# Fitting an antibody to the aspartates and alanines of a PqqD family protein

An aspartate sits in a loop just past an alanine-rich helix, and arginines from the starting antibody converge on its negative charge. It belongs to our target, an HPr-rel-A system PqqD family protein from Pseudomonadota.

Target sequence: MHRYRAAPAATLRIEPLDSLTLIYHRTSGITHVVDSPVPELIAALDNQTLTLDEALAALAAAHDLIDPDRAALAARLGELTQAGLVEQV

Starting antibody Fv: VH: QVQLVQSGAEVKKPGASVKVSCKASGYTFTRYFLNWVRQAPRQGLEWMGMIALYGDFTRYAQKFKDRVTMTRDTSTSTVYMELSSLRSEDTAVYYCARLNLRRGGYNFDYWGQGTLVTVSS VL: DIVMTQTPLSLSVTPGQPASISCRSSESLVNLLGNTLLYWYLHKPGQPPQLLIYLASNRASGVPDRFSGSGSGTDFTLKISRVEAEDVGVYYCMQNLGLRATFGGGTKVEIK

Backbone model:
Amino acid sequence: MHRYRAAPAATLRIEPLDSLTLIYHRTSGITHVVDSPVPELIAALDNQTLTLDEALAALAAAHDLIDPDRAALAARLGELTQAGLVEQV
Amino acid sequence: QVQLVQSGAEVKKPGASVKVSCKASGYTFTRYFLNWVRQAPRQGLEWMGMIALYGDFTRYAQKFKDRVTMTRDTSTSTVYMELSSLRSEDTAVYYCARLNLRRGGYNFDYWGQGTLVTVSS
Amino acid sequence: DIVMTQTPLSLSVTPGQPASISCRSSESLVNLLGNTLLYWYLHKPGQPPQLLIYLASNRASGVPDRFSGSGSGTDFTLKISRVEAEDVGVYYCMQNLGLRATFGGGTKVEIK
Repeated sequence: MHRYRAAPAATLRIEPLDSLTLIYHRTSGITHVVDSPVPELIAALDNQTLTLDEALAALAAAHDLIDPDRAALAARLGELTQAGLVEQV
Repeated sequence: QVQLVQSGAEVKKPGASVKVSCKASGYTFTRYFLNWVRQAPRQGLEWMGMIALYGDFTRYAQKFKDRVTMTRDTSTSTVYMELSSLRSEDTAVYYCARLNLRRGGYNFDYWGQGTLVTVSS
Repeated sequence: DIVMTQTPLSLSVTPGQPASISCRSSESLVNLLGNTLLYWYLHKPGQPPQLLIYLASNRASGVPDRFSGSGSGTDFTLKISRVEAEDVGVYYCMQNLGLRATFGGGTKVEIK
């Protein structure tokens, strides 16, 4: 069972911009433009290590998700891990 | 109107277990986490753990992890906290509290009335 | 675990006078989104705890404006501009970074 956590805070700069969020990854030098639920997912993975199902539960509670899509979240975690914004532990 | 109604006071002997219930009403049960917090006589508030009401997510304070189990019954909108191998220092008032995760909050916004558990020989 | 240290342990206050309670955390309470996960609760005799302040400085619904929270990082203050009889009780700071809540030791406020 894989566990995930946000990249170290020192490597990220997160700035809200209206309905979107900019995430600058200092290590790669890339700025990512993301929408909900990515900022909330990264915040849930801050200072804790979660499994996919634990992250799903946290997002469902934070966003009134009725039938959260586990496969979609898994794909998103994979993308964030590939980008270096999330670490697989 | 949000309400958390807990089961009544209990008296237990050392070595026994206690199971306290917390029945929720007035909101969508599965969209929040519930936490358990206790207060022993002349002591402060002490967090024991939490349970997500969607999925399979529990987290226990390290002090209690080997003795506490939190469960839920979504059909009755009820959460249970069971504490085993009771000792006299487990005498306390036990509260359930609703965790609000919305807007990045992470606060306990509603509390049950408390359940006194007395452990004496 | 993040340690929360409150001072003083107790206050005896003349009605109408201000009160100030300090809370210090062993680590920064600022999360990646810039929110400060610090909360103040009042525990009155015979009642469950009640939320006063969330995210360090926001008053909860129904809380009088004589209560204010301030601070950031690791040092936080709850102020009561004019203490009233109904403010008697024990005040607790709490943090909930990483969904592992810890409370300060409490500050008892009483009227002299």

Every structure and binding effect here is predicted by computer, not measured at the bench. Each candidate is built on, and compared with, the current lead, the best design so far. Numbering is sequential along each chain rather than following an antibody scheme.

## The heavy-chain edges and the target's central loop

Problem: What does heavy-chain R31Y do in CDR-H1?

Solution: It brings a large predicted loss. Arginine lies against target D64 and I66 and forms a salt bridge with D64, that loop aspartate. With tyrosine, the antibody cannot be placed reliably, perhaps because the charge pairing is gone.

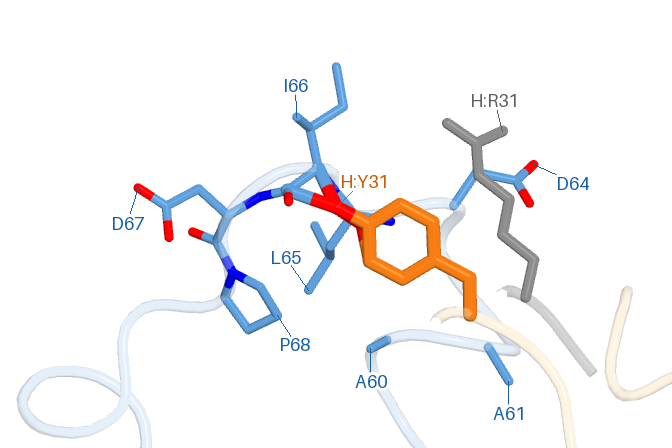
Heavy-chain R31Y near target D64 and I66, with the old side chain gray, the new one orange and target residues blue. In every panel, a dashed line is a polar contact in that particular model; the text follows the consensus of the predictions, so the two can differ.

Problem: How does heavy-chain F57R fare in CDR-H2?

Solution: The predicted loss is large. Phenylalanine rests on target L50 and E54, while the arginine candidate has no dependable binding position. Arginine could in principle pair with E54, but a ring covering the leucine seems more valuable.

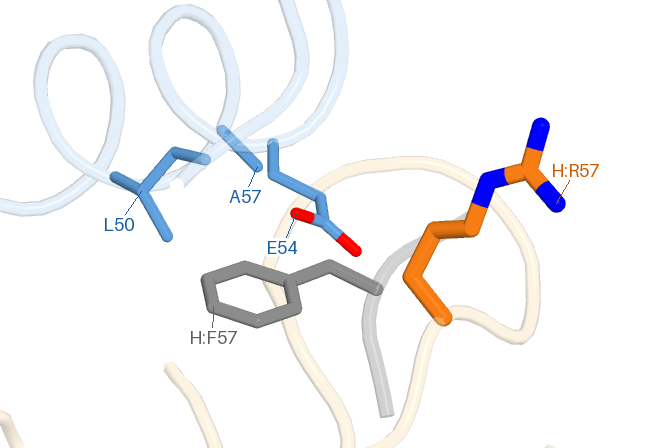
Heavy-chain F57R laid onto the earlier pose, beside target L50, E54 and A57.

Problem: What comes of light-chain L97R in CDR-L3?

Solution: A predicted gain makes this the current lead. Leucine touches target N47, and arginine keeps that contact while adding a salt bridge to target D46. The charge pair appears to outweigh the loss of a backbone hydrogen bond between light-chain L32 and D46.

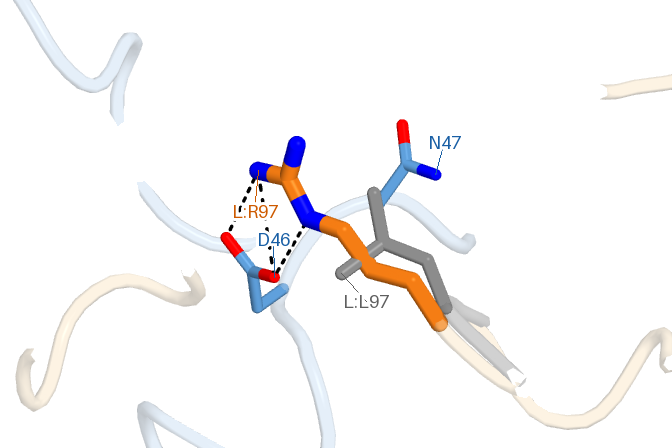
Light-chain L97R beside target D46 and N47.

## The alanine-rich helix and the light-chain rim

Problem: Where does heavy-chain Y54K, in CDR-H2, leave the design?

Solution: It gives a predicted loss. Tyrosine spreads across target L56, A57, A60 and P68. Lysine trades that for a hydrogen bond to the target I66 backbone, and heavy-chain F33 loses touch with target A58. The bond probably cannot repay the missing packing.

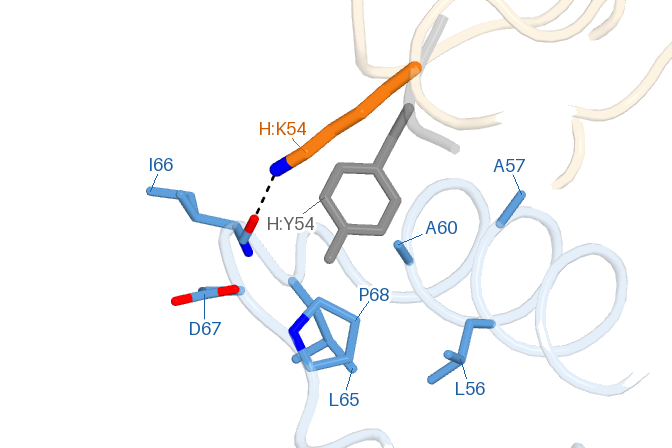
Heavy-chain Y54K with target L56, A57, A60, I66 and P68.

Problem: What about heavy-chain Y54H+L101Y, spanning CDR-H2 and CDR-H3?

Solution: Together they cause a large predicted loss. In the current lead, heavy-chain Y54 covers the patch just described and L101 meets target A61 and A62. The candidate yields no trustworthy complex, and neither replacement can be blamed alone.

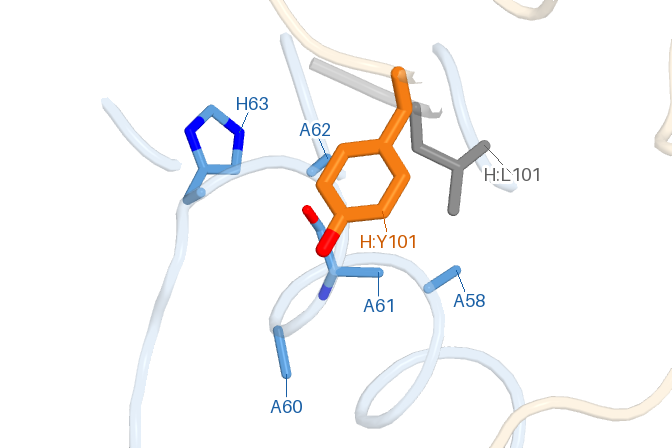
Heavy-chain L101Y laid onto the earlier pose, near target A58, A61 and A62.

Problem: How does light-chain N31K play out in CDR-L1?

Solution: A large loss is predicted. Asparagine only grazes target A43 and D46. Lysine forms a salt bridge with target D35 and a hydrogen bond to the S36 backbone, but the antibody now sits differently, so these bonds apparently come at the expense of the earlier fit.

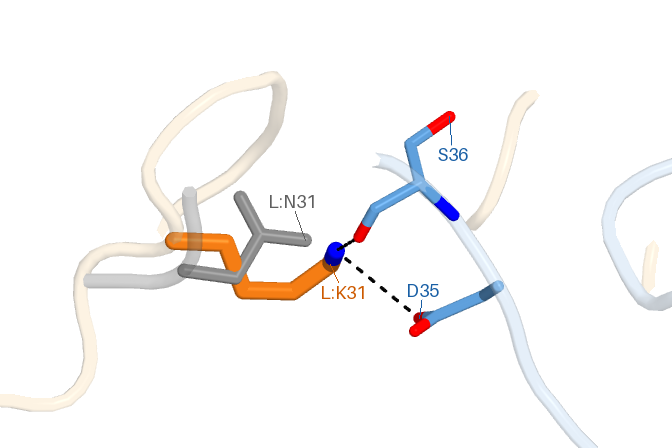
Light-chain N31K near target D35 and S36, with the old binder laid onto the new pose.

Problem: What follows from heavy-chain F33V in CDR-H1?

Solution: The result is a large predicted loss. Phenylalanine lies over target A57, A58 and A61, whose tiny side chains let a ring approach the helix closely. Valine gives no reliable docking and is probably too short to span them.

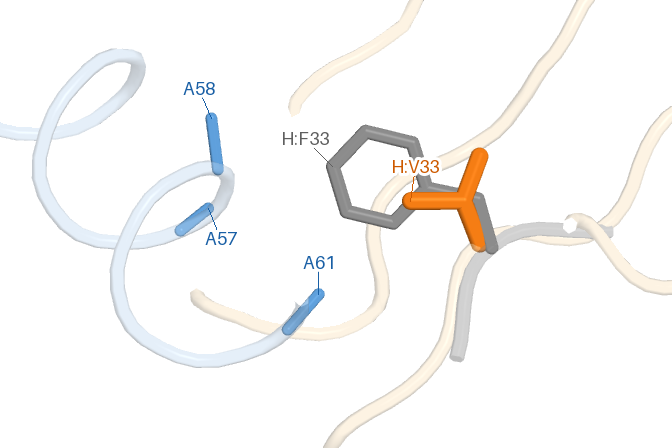
Heavy-chain F33V laid onto the earlier pose, facing target A57, A58 and A61.

Problem: How does heavy-chain Y54R compare with the current lead?

Solution: It comes out as a predicted loss. Arginine keeps tyrosine's contacts with target A57, A60 and P68, drops L56, and hydrogen bonds to the L65 and I66 backbone. Heavy-chain R59 also gains a salt bridge to target E54 and a hydrogen bond to the T49 backbone. These additions do not explain the outcome, though alongside the lysine result it suggests that an uncharged ring suits this spot.

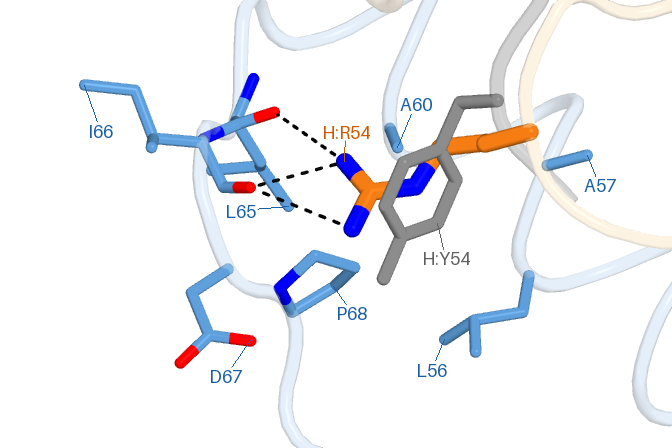
Heavy-chain Y54R with target L56, A57, A60, L65, I66 and P68.

Problem: What is the effect of light-chain L32K in CDR-L1?

Solution: The prediction is a loss. Leucine nestles against target A9, I42 and D46, whereas lysine meets target P16 in a rearranged complex. The largely nonpolar original patch likely accommodates a charge poorly.

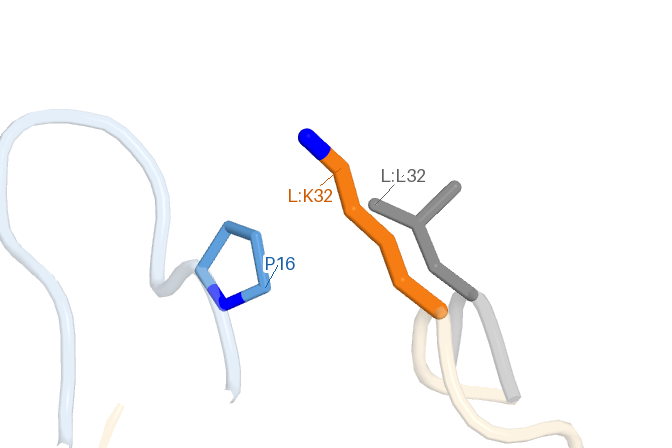
Light-chain L32K near target P16, with the old binder laid onto the new pose.

Problem: What happens with heavy-chain F33Y?

Solution: This candidate suffers a large predicted loss. Tyrosine merely adds a hydroxyl to the ring covering target A57, A58 and A61, yet no convincing complex emerges. The hydroxyl may lack room or a hydrogen-bond partner.

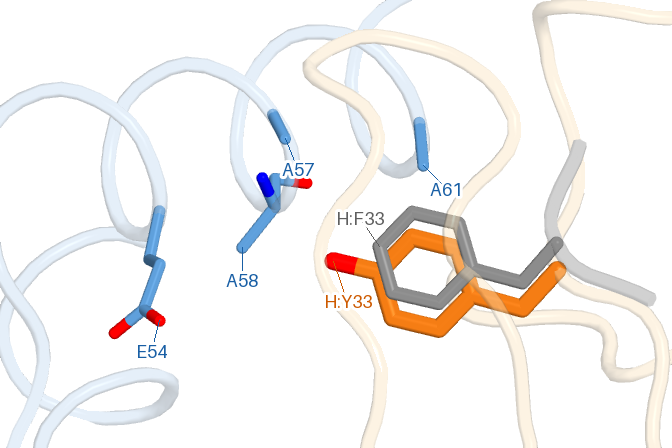
Heavy-chain F33Y with target E54, A57, A58 and A61.

Problem: And heavy-chain F33D?

Solution: It too brings a large predicted loss, leaving the antibody's placement uncertain. Aspartate removes the ring and offers a charge to methyl groups that cannot stabilize it. With valine and tyrosine, this suggests that the alanines need a partner both broad and nonpolar.

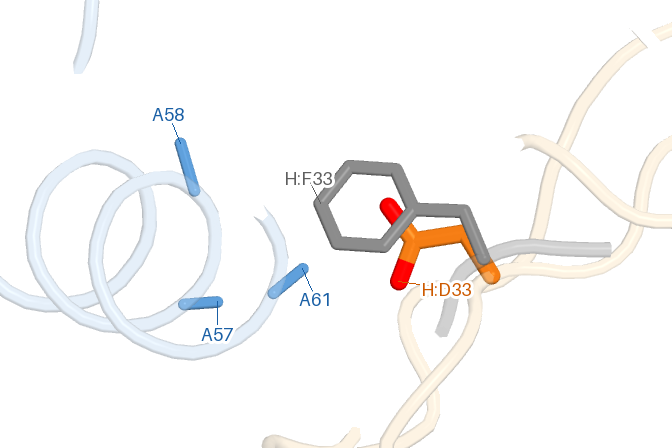
Heavy-chain F33D with target A57, A58 and A61.

## Around target I42 and A43

Problem: What does light-chain L32I change?

Solution: It delivers a predicted gain and joins light-chain R97 in the current lead. Isoleucine retains leucine's contacts with target A9, I42 and D46 and also reaches L12 and I14. Since the side chains are isomers, the benefit plausibly comes from shape, with branching nearer the backbone fitting this patch better.

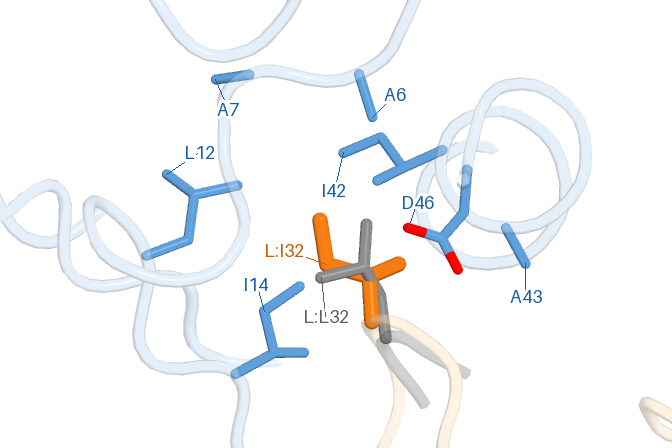
Light-chain L32I among target L12, I14, I42 and D46.

Problem: How does heavy-chain Y32M+G104N fare, across CDR-H1 and CDR-H3?

Solution: The pair earns a predicted gain, and both are carried forward. Tyrosine brushes target A61, while methionine makes no lasting contact. Glycine has no steady partner, while asparagine skims target E40 and A43.

Elsewhere, heavy-chain R31 gains packing against target A60 and a hydrogen bond to the I66 backbone. Heavy-chain Y54 and R102 lose packing against target A60 and D64, respectively. The benefit may be an indirect resettling of the loops, and cannot be assigned to either replacement.

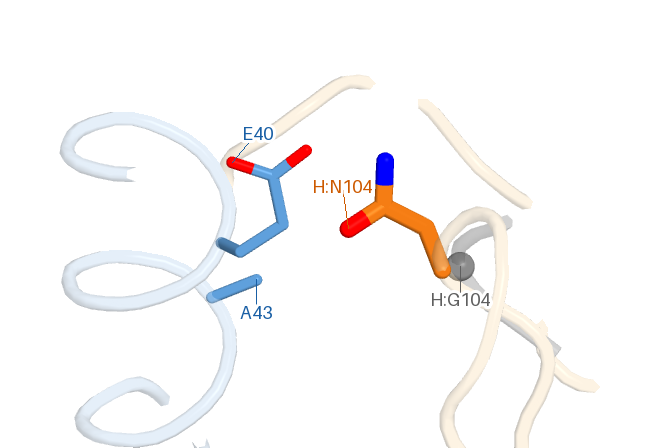
Heavy-chain G104N beside target E40 and A43.

Problem: What results from light-chain I32W+G98Y, in CDR-L1 and CDR-L3?

Solution: A large predicted loss follows. In the current lead, isoleucine contacts target A9, L12, I42 and D46, with a backbone hydrogen bond to D46, and glycine lightly touches target D46, N47 and Q48. The candidate finds no credible fit. Crowding is plausible, though either bulky ring could be responsible.

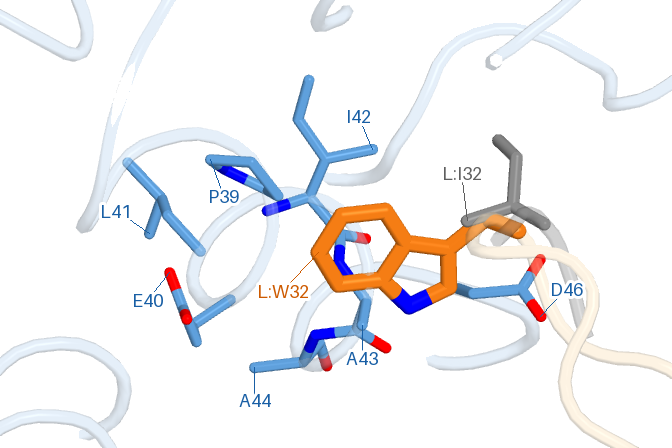
Light-chain I32W laid onto the earlier pose, near target I42, A43 and D46.

## Target D46 and the neighboring helices

Problem: Where does light-chain N31H+R97Q land?

Solution: It shows a large predicted loss, with no settled binding position. Asparagine only skirts target A43 and D46, while arginine contacts N47 and pairs with D46. Removing that charge may hurt, but its effect cannot be separated from the histidine's.

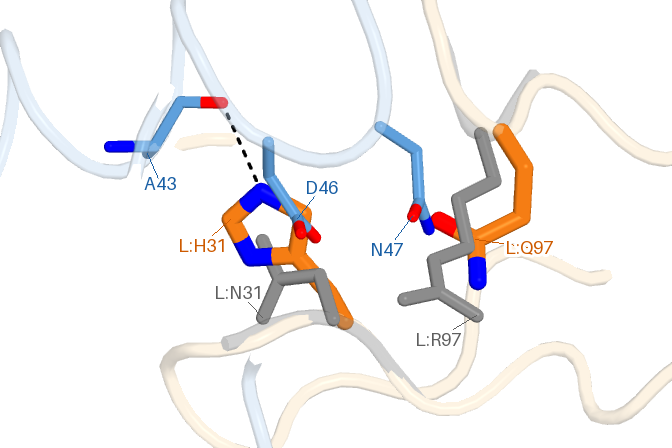
Light-chain N31H+R97Q with target A43, D46 and N47.

Problem: What does light-chain I32F do?

Solution: The predicted loss is large. Isoleucine's packing and its backbone bond to target D46 give way to a complex too uncertain to interpret. Phenylalanine is also hydrophobic, so the patch seems to select for size and shape as well.

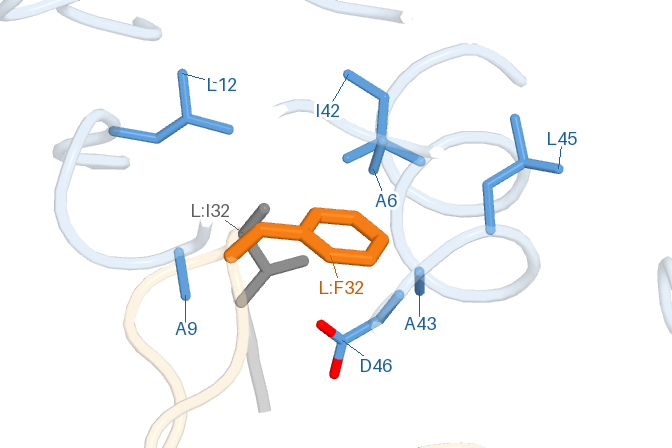
Light-chain I32F among target A9, L12, I42 and D46.

Problem: How does light-chain R97H compare?

Solution: Predicted binding is essentially unchanged, and the current lead keeps arginine. Histidine swaps the salt bridge with target D46 for a hydrogen bond, stays against N47 and adds a backbone hydrogen bond to it. Well-placed polar contacts can apparently stand in for the charge pair.

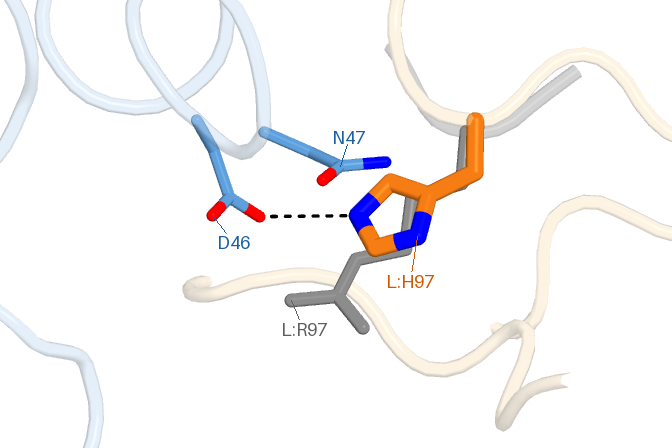
Light-chain R97H beside target D46 and N47.

Problem: What comes of heavy-chain G55D in CDR-H2?

Solution: It produces a large predicted loss. Glycine just grazes target A57, and the aspartate candidate cannot be positioned with confidence. Repulsion from nearby target D53 and E54 is one possible cause, and the loop may also need glycine's flexibility.

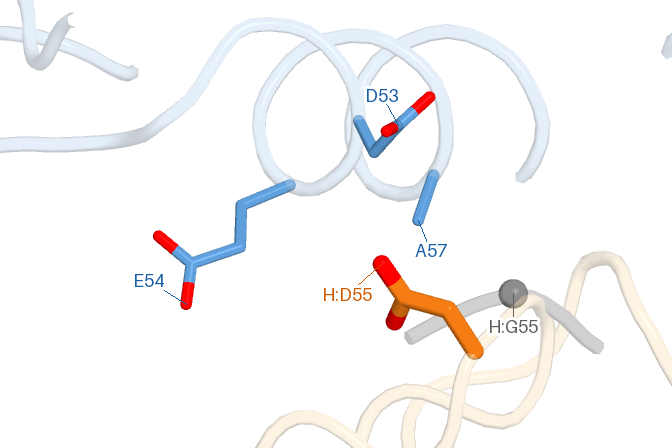
Heavy-chain G55D laid onto the earlier pose, near target D53, E54 and A57.

## The whole interface

The best design combines heavy-chain Y32M+G104N with light-chain L32I+L97R. It shows a large predicted gain over the start, and its interface is modelled with confidence.

Final sequence: VH: QVQLVQSGAEVKKPGASVKVSCKASGYTFTRMFLNWVRQAPRQGLEWMGMIALYGDFTRYAQKFKDRVTMTRDTSTSTVYMELSSLRSEDTAVYYCARLNLRRNGYNFDYWGQGTLVTVSS VL: DIVMTQTPLSLSVTPGQPASISCRSSESLVNILGNTLLYWYLHKPGQPPQLLIYLASNRASGVPDRFSGSGSGTDFTLKISRVEAEDVGVYYCMQNRGLRATFGGGTKVEIK

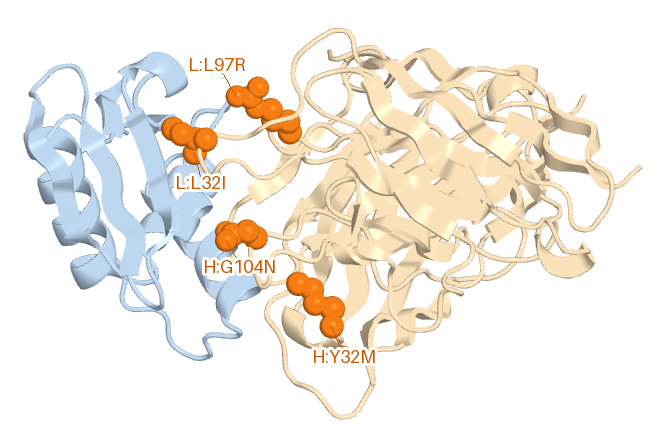
The final complex, with the target pale blue, the binder pale orange and side chains that differ from the start as orange spheres.

Along the target's alanine-rich helix, the predictions favor nonpolar cover: heavy-chain F33 over target A57, A58 and A61, heavy-chain F57 against target L50 and E54, and heavy-chain L101 on target A58 and A62. Arginines serve the loop beyond. In the final model, heavy-chain R102 pairs with target D64, while heavy-chain R31 bonds to the backbone of target L65 and I66.

On the light-chain side, they favor a compact, branched isoleucine at 32 and a partner for target D46 at 97, either arginine or histidine. Light-chain L33 and L99 add packing, and heavy-chain M32 and N104 are supported only as a pair.

The predictions argue against lysine or an aromatic ring at light-chain 32, lysine at light-chain 31, positive charge at heavy-chain 54 or 57, aspartate at heavy-chain 55, and a smaller or more polar side chain at heavy-chain 33. They reward a new salt bridge where the existing packing and orientation survive it.